A phenylalanine, flanked along its strand by an aspartate and a leucine, is the landmark of this site on a PorT family protein from Bacteroidota. Facing it is a helical minibinder of 91 residues. Every structure and binding effect described here comes from computation, not experiment.

Target: MKSKILLTVALLMMFGMYTNAQSEGISFGIRGGFDMQTFNGKDHNGDQLKLSLVPRYNVGVVVDIPVALGFYFQPGLLYTTKGAKSKDQFLGIDMSAEYNLSYIELPLSFLYKPTVGYGKFMLGFGPYLAYGFGGKVKYEINNASSEEDIVFGNEYSSANPNDLKYFKALDFGANLFFGYQLSSGISLQLNTQLGLAKINADNTLITNGKTELKNTGFGLSLGYSF

Starting binder: SSEKEKIIKELAKEMKELLEEVGLPGVSEEELFDMISEAAKDDKAYIKFVRKLHQARSYVKNGQKEEAKEILAEYLGGLIEMVAERKAERQ

Structure prediction before any mutation:
Amino acid sequence: MKSKILLTVALLMMFGMYTNAQSEGISFGIRGGFDMQTFNGKDHNGDQLKLSLVPRYNVGVVVDIPVALGFYFQPGLLYTTKGAKSKDQFLGIDMSAEYNLSYIELPLSFLYKPTVGYGKFMLGFGPYLAYGFGGKVKYEINNASSEEDIVFGNEYSSANPNDLKYFKALDFGANLFFGYQLSSGISLQLNTQLGLAKINADNTLITNGKTELKNTGFGLSLGYSF
Amino acid sequence: SSEKEKIIKELAKEMKELLEEVGLPGVSEEELFDMISEAAKDDKAYIKFVRKLHQARSYVKNGQKEEAKEILAEYLGGLIEMVAERKAERQ
Repeated sequence: MKSKILLTVALLMMFGMYTNAQSEGISFGIRGGFDMQTFNGKDHNGDQLKLSLVPRYNVGVVVDIPVALGFYFQPGLLYTTKGAKSKDQFLGIDMSAEYNLSYIELPLSFLYKPTVGYGKFMLGFGPYLAYGFGGKVKYEINNASSEEDIVFGNEYSSANPNDLKYFKALDFGANLFFGYQLSSGISLQLNTQLGLAKINADNTLITNGKTELKNTGFGLSLGYSF
Repeated sequence: SSEKEKIIKELAKEMKELLEEVGLPGVSEEELFDMISEAAKDDKAYIKFVRKLHQARSYVKNGQKEEAKEILAEYLGGLIEMVAERKAERQ
């Protein structure tokens, strides 16, 4: 009896909050997409990294909060995967390492949505914050393969700089996106993301290494605003 | 088998050259071949070895011999330990 009354009151309060937000021009959305991800940065010698792109995905929710005519603040909450693939050859031996990182991400975008035709263009940019909570690295050499769990921490201690399973949990950077939203609320957008945080952990034993990895990616998202 | 044996022979030769270039104790190519062959029975150990050897060669090419020495010393010690453990298990 008491739990049913409490649930009913909670649902009525949430409905009232939703209708009040709609009357103020606030809209809610769901978004899902896929992107091609890699790491940008420097190897242990300070040379430019050349890593292969990997397909990754994201899904989550966003809120468009009007701040001026045609301009919005769009915070979101996404589950996103990132990573990269290294390919190399050594003594005629094919080698690869594929990194797969799982994040909870908070984009904080500024959005311009002018009406064009029967819908709205979307042009957005802004920072993101992300927190890594899982991941794996898969190594393949010829027919041999091995997986290791990624360990999140700011520092590690190893004489081997190739022990690259250690990542910082915090990621941050910038998003840029462009798209179109139909009058129905369905949207499509192109996204690009430039990580600014060094995501590889610091090696306390090899302090002169120059390794610097930053997430970067681009992709497509499909959305629905209501 | 024959392809894998050829690869391991090339790895042993490369490791011997690297050890000499960074000033670590000399180990015969034959001893290295035997140790690497034992490591290659386990995918994880084999992958770890090849990646470390590749990194060590990269360091040497860039004039970073101390970094290469650290990798090679750590791996050589681990390789010797692994081989000794596997021989003890066969008794």

The binder's third helix lies across the target's strands, from Phe90 to Tyr139 and Ile141, and reaches the loops holding His44 and Asn162. Helices 1 and 4 touch the edges. All substitutions are in the binder, and each design is compared with the parent sequence, the best so far.

How do p.Ile47Trp, p.His54Val and p.Gln64Met change predicted binding?

Result: They erode it badly, and no reliable complex emerges. In the parent, Ile47 nestles against the target's Tyr139, Ile141 and Ala144 to Ser146, where tryptophan may be too bulky. Valine also cannot keep His54's hydrogen bond to the target's Asp88. Loop residue Gln64 was only marginally involved.

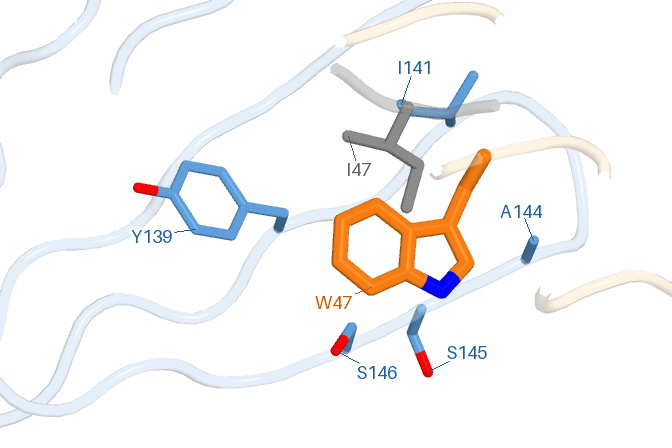
p.Ile47Trp near target Tyr139, Ile141 and Ala144, with the old side chain gray, the new one orange and target residues blue. Each close-up shows one of several predicted models, with close polar atoms joined by dashes; the description keeps to bonds found in a majority of the models.

Would dropping the design with p.Glu10Lys, p.Glu20Asp and p.His54Lys mean missing a better predicted binder?

Result: No, it is predicted to bind about the same. Lys54 replaces the hydrogen bond to the target's Asp88 with a salt bridge and still lies against its Phe90 and Met95. Lysine's long stem and charged tip seem to cover both of histidine's jobs. Positions 10 and 20 contribute little contact either way.

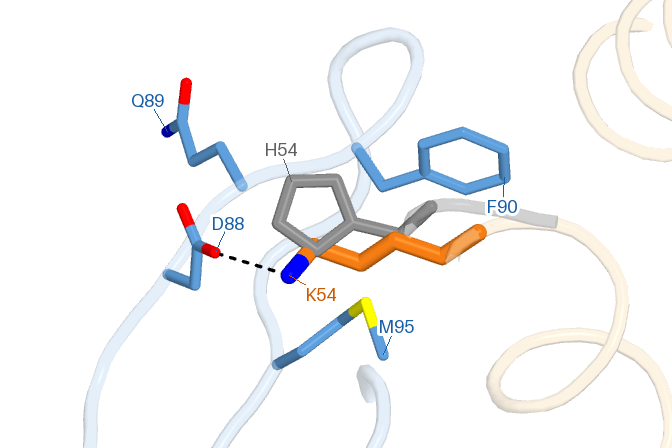
p.His54Lys with target Asp88, Phe90 and Met95.

Do p.Asp43Gln, p.His54Val and p.Gln64Leu strengthen the binder's modelled hold?

Result: No, it gets far weaker, with no dependable placement on the target. Valine at 54 again offers the target's Asp88 no partner. That is a plausible cause, but both such designs also put a hydrophobic residue at 64, and this one alters binder Asp43, which rested on the target's Ala144.

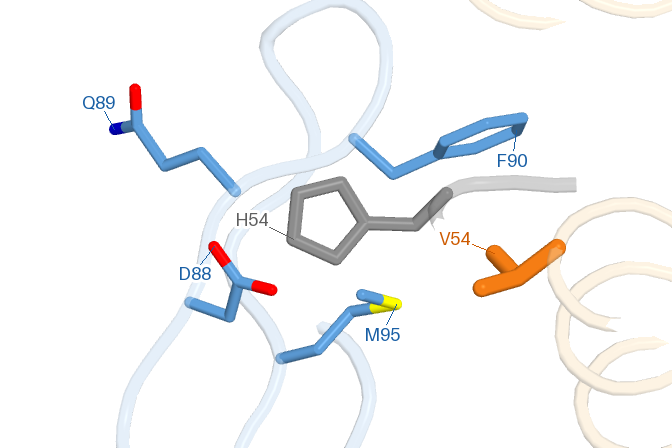
p.His54Val with target Asp88, Phe90 and Met95.

Do p.Gln55Asp, p.Gln64Lys and p.Glu70Asp sacrifice predicted binding strength?

Result: No, strength is preserved. Gln55 hydrogen-bonded to the target's His44 and Asn162, whereas Asp55 bonds to its Asn160 and Asn162. Lys64 gains a bond to target Asn45, and Asp70 loses a faint contact. These polar loops appear to accept several arrangements.

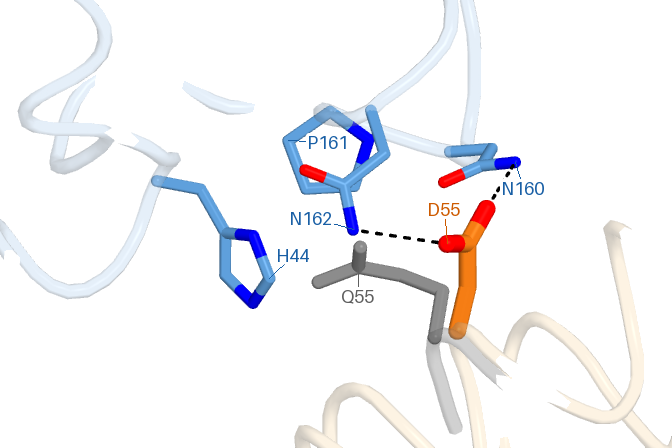
p.Gln55Asp with target His44, Asn160 and Asn162.

What do p.Arg51Tyr, p.Gln55Ser and p.Glu74Met do to computed binding?

Result: They leave it much as it is. Arg51 leaned on the target's Tyr139, and Tyr51 adds its Met95, Ile141 and a hydrogen bond to the Ser96 backbone. Ser55 keeps only the bond to target Asn162, while position 74 stays peripheral. Gains and losses may cancel.

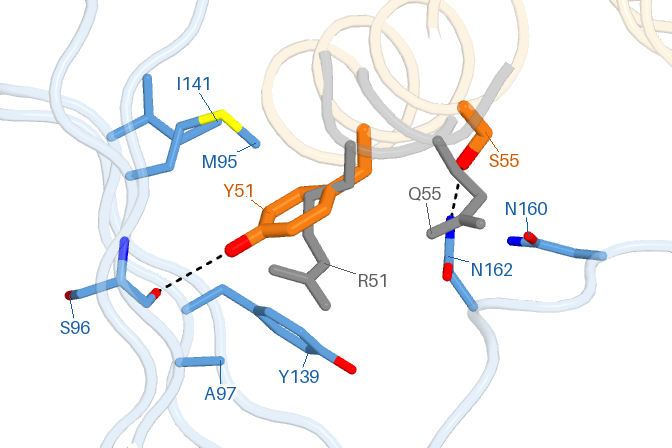
p.Arg51Tyr and p.Gln55Ser with target Met95, Ser96, Tyr139, Ile141 and Asn162.

Would passing over p.Asn62Glu, p.Glu67Val and p.Glu70Lys mean missing a stronger predicted binder?

Result: Yes, this design is predicted to bind better and becomes the parent sequence. All three positions previously just brushed the target. The longer Glu62 now hydrogen-bonds to target His44, and Val67 settles on target Pro161, a natural nonpolar match. Lys70 remains marginal, while binder Tyr59 gains a bond to target Asn160. The credit belongs to the set.

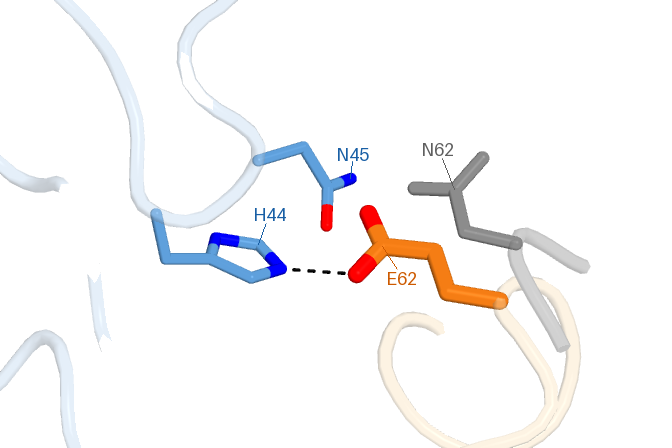
p.Asn62Glu with target His44 and Asn45.

Do p.Glu10Arg, p.Ile47Val and p.His54Lys tighten the predicted grip?

Result: No, it stays roughly where it was. The smaller Val47 keeps all of isoleucine's partners, Lys54 again pairs with target Asp88, and Arg10 reaches the backbone of target Leu91. Binder Tyr46 also meets target Ala144, and binder Arg51 forms a salt bridge with target Glu148, yet these additions bring no net gain.

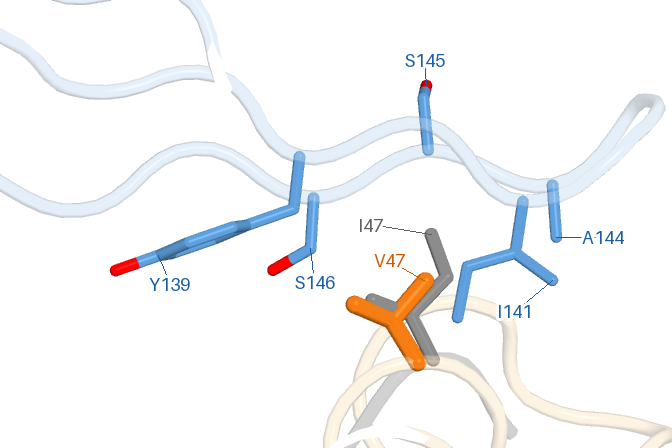
p.Ile47Val with target Tyr139, Ile141 and Ala144 to Ser146.

Is modelled binding strength sacrificed by p.Ile8Tyr, p.Ile47Val and p.Arg57Asp?

Result: No, it improves, and all three pass into the parent sequence. Val47 again keeps its partners, and the new contacts of binder Tyr46 and Arg51 recur. Binder Asp43 adds a hydrogen bond to the target's Ser145 backbone, though binder Ile7 leaves target Ile93. Asp57 touches target Phe90 as arginine did, and position 8 makes no lasting contact. Since the previous design also had Val47, valine alone does not explain the gain.

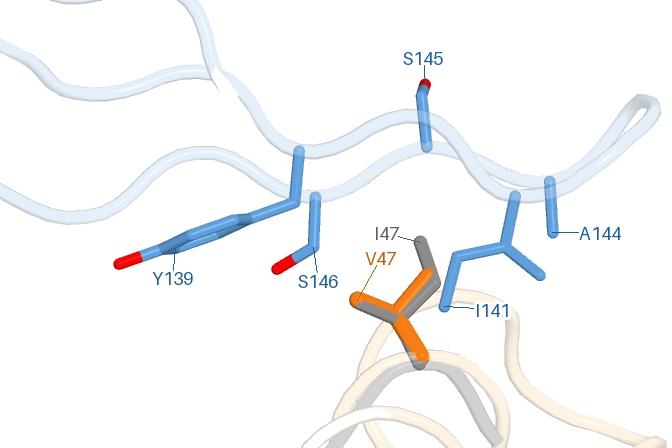
p.Ile47Val with target Tyr139, Ile141 and Ala144 to Ser146.

How does predicted binding respond to p.Glu62Trp, p.Val67Met and p.Ile71His?

Result: It erodes. In the current parent, Glu62 hydrogen-bonds to the target's His44 and Asn45, while Trp62 merely rests against its His44 and Asn162. Met67 trades target Pro161 for Ile206, and His71 stays on target Asn160. Losing the polar bonds and the proline contact probably outweighs the new packing.

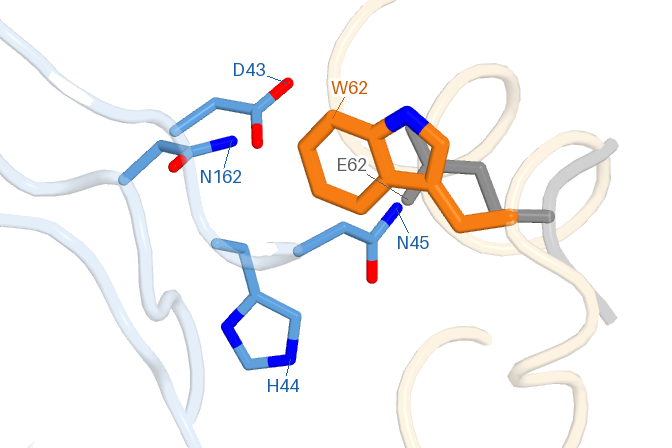
p.Glu62Trp with target His44, Asn45 and Asn162.

Would discarding p.Val47Ile, p.His54Gln and p.Glu62Asn mean losing a better predicted binder?

Result: No, predicted binding declines. Ile47 touches the same residues as valine, and Gln54 still hydrogen-bonds to target Asp88, though with less packing against it. The shorter Asn62 holds target Asn45 but lets go of His44, and binder Lys44 leaves target Ser146. Several small losses may add up.

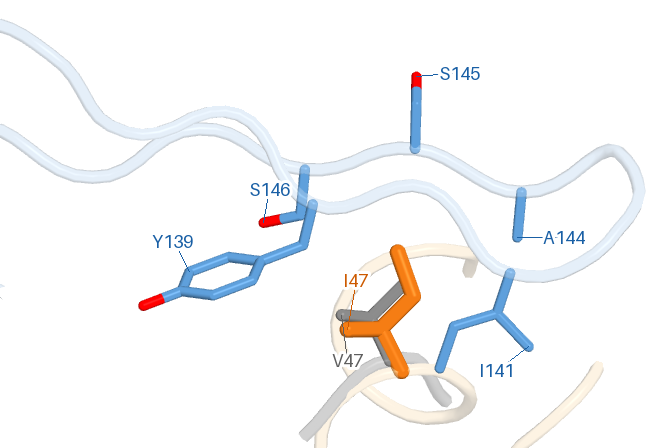
p.Val47Ile with target Tyr139, Ile141 and Ala144 to Ser146.

Do p.Val47Tyr, p.Asp57His and p.Glu62Gln strengthen the computed hold on the target?

Result: No, it weakens sharply, and no convincing complex forms. As with tryptophan earlier, a large ring at 47 may not fit against the target's strands. The changes at 57, beside target Phe90, and at 62, beside target His44, could also contribute.

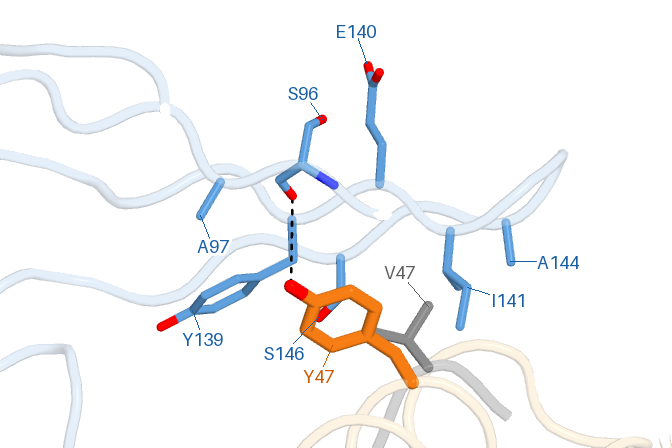
p.Val47Tyr with target Tyr139, Ile141, Ala144 and Ser146.

Do p.Glu14Phe, p.His54Met and p.Glu62His cost predicted binding strength?

Result: Yes, a great deal. Met54 keeps the target's Phe90 and Met95 but abandons Asp88, and His62 loses the bonds to target His44 and Asn45. Binder Arg51's salt bridge and Asp57's contact also vanish. Phe14 adds target Phe90 to its Leu91 contact, but extra hydrophobic packing apparently cannot replace the polar anchors.

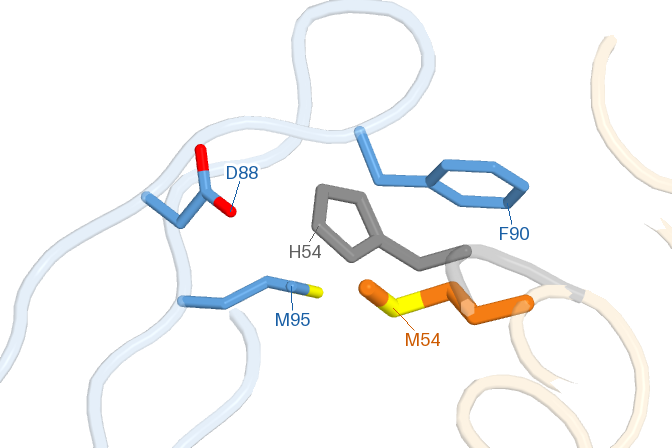
p.His54Met with target Asp88, Phe90 and Met95.

What effect do p.Glu10Thr, p.Tyr59Ser and p.Lys70Phe have on modelled binding?

Result: They leave it essentially unchanged. Ser59 gives up tyrosine's contacts with the target's His44, Asn160 and Pro161 for a hydrogen bond to Asn162. Phe70 keeps target Ala159, which Lys70 rests on in this parent, and swaps Ile206 for Asn160. Thr10 settles on target Leu91. These shifts may offset the lost ring.

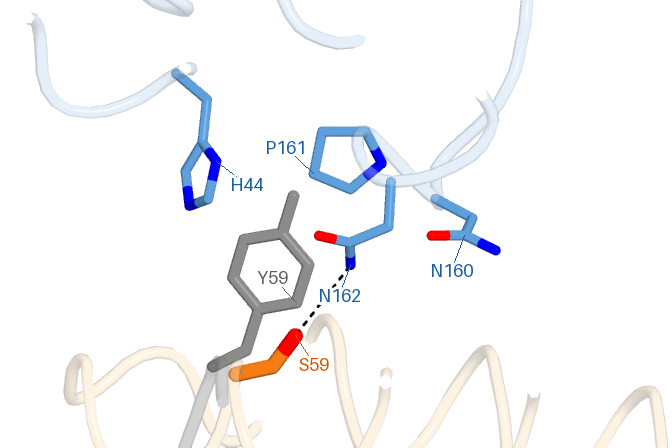
p.Tyr59Ser with target His44, Asn160, Pro161 and Asn162.

Would setting aside p.Tyr46Gln, p.Val50Leu and p.Lys70Arg mean overlooking a better predicted binder?

Result: No, predicted binding falls steeply. Val50 touched both Met95 and Ile141 of the target, but the larger Leu50 keeps only Ile141. Gln46 nearly loses target Ala144, Arg70 loses target Ile206, and binder Asp43's bond to the target backbone disappears. Leucine may keep the helix from seating closely, though its effect is not isolated.

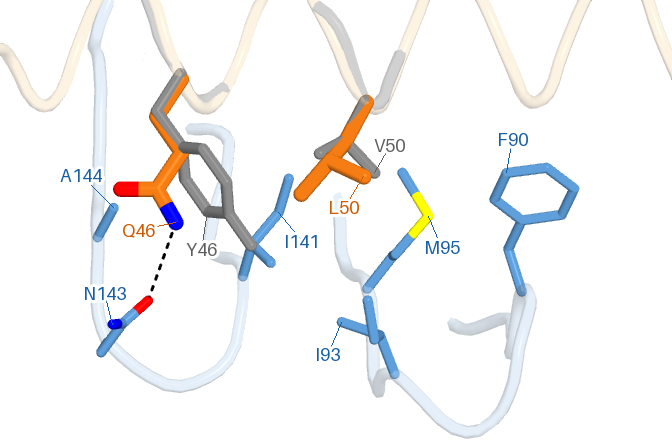
p.Val50Leu and p.Tyr46Gln with target Met95, Ile141 and Ala144.

Do p.Asp43Leu, p.Val50Leu and p.Gln64Val reinforce the predicted hold?

Result: No, it becomes far weaker, and the binder finds no reliable position. Leucine at 43 cannot make aspartate's side-chain hydrogen bond to the target's Ser145 backbone. Leu50 and a hydrophobic residue at 64 have both accompanied large declines before, so each is also a suspect.

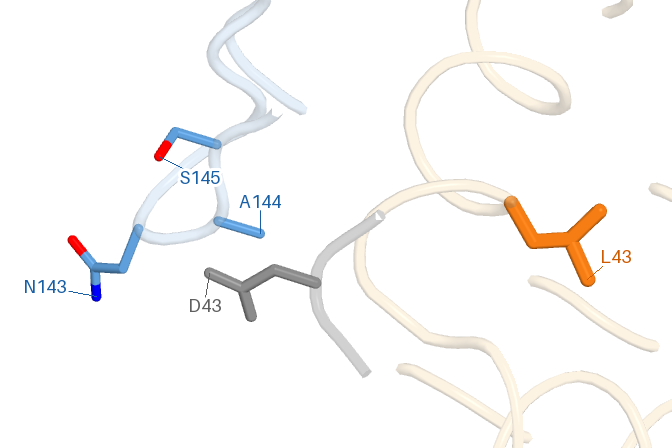
p.Asp43Leu, laid onto the earlier design's pose, with target Asn143, Ala144 and Ser145.

Do p.Lys44Thr, p.Leu53Ala and p.Glu74Ser sacrifice computed binding strength?

Result: No, it is preserved. Binder Thr44 hydrogen-bonds to the target's Ser146, where lysine simply leaned. Ala53 still touches target Phe90, and binder Glu14 joins it, perhaps compensating for the smaller side chain. Ser74 gives up only a faint contact.

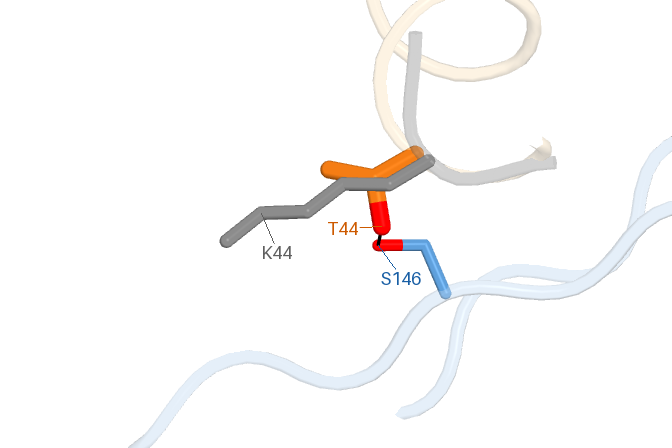
p.Lys44Thr with target Ser146.

The best design overall carries p.Ile8Tyr, p.Ile47Val, p.Arg57Asp, p.Asn62Glu, p.Glu67Val and p.Glu70Lys. It has a confidently modelled interface and is predicted to bind far better than the starting binder.

Final binder: SSEKEKIYKELAKEMKELLEEVGLPGVSEEELFDMISEAAKDDKAYVKFVRKLHQADSYVKEGQKEVAKKILAEYLGGLIEMVAERKAERQ

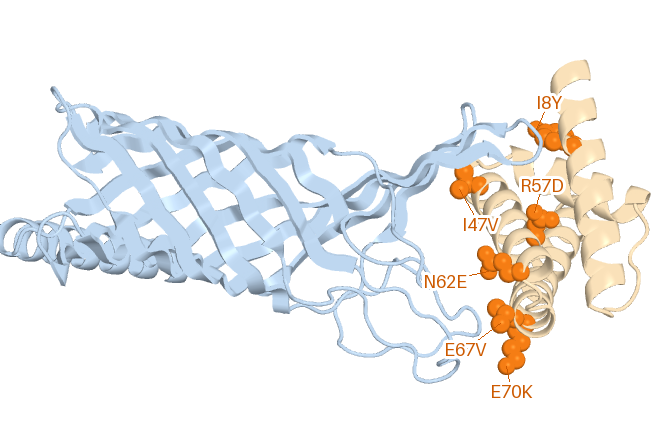
The whole final complex, with the target pale blue, the binder pale orange and side chains that differ from the start as orange spheres.

For this target, the predictions favor compact hydrophobic side chains along helix 3: valine or isoleucine at binder position 47, against target Tyr139 and Ile141, and valine at 50, against target Met95 and Ile141. At 54 they favor histidine or lysine, which pack on target Phe90 and Met95 while bonding to Asp88. Around this core they favor binder Glu62 facing target His44 and Asn45, Val67 on target Pro161, and Asp43 and Tyr46 beside target Ala144 and Ser145. Binder positions 10, 44, 53, 55, 59 and 74 look more forgiving.

With the caveat that substitutions always came in groups, the predictions argue against aromatic rings at 47, leucine at 50, nonpolar residues at 54 or 64, and giving up Asp43 or Glu62.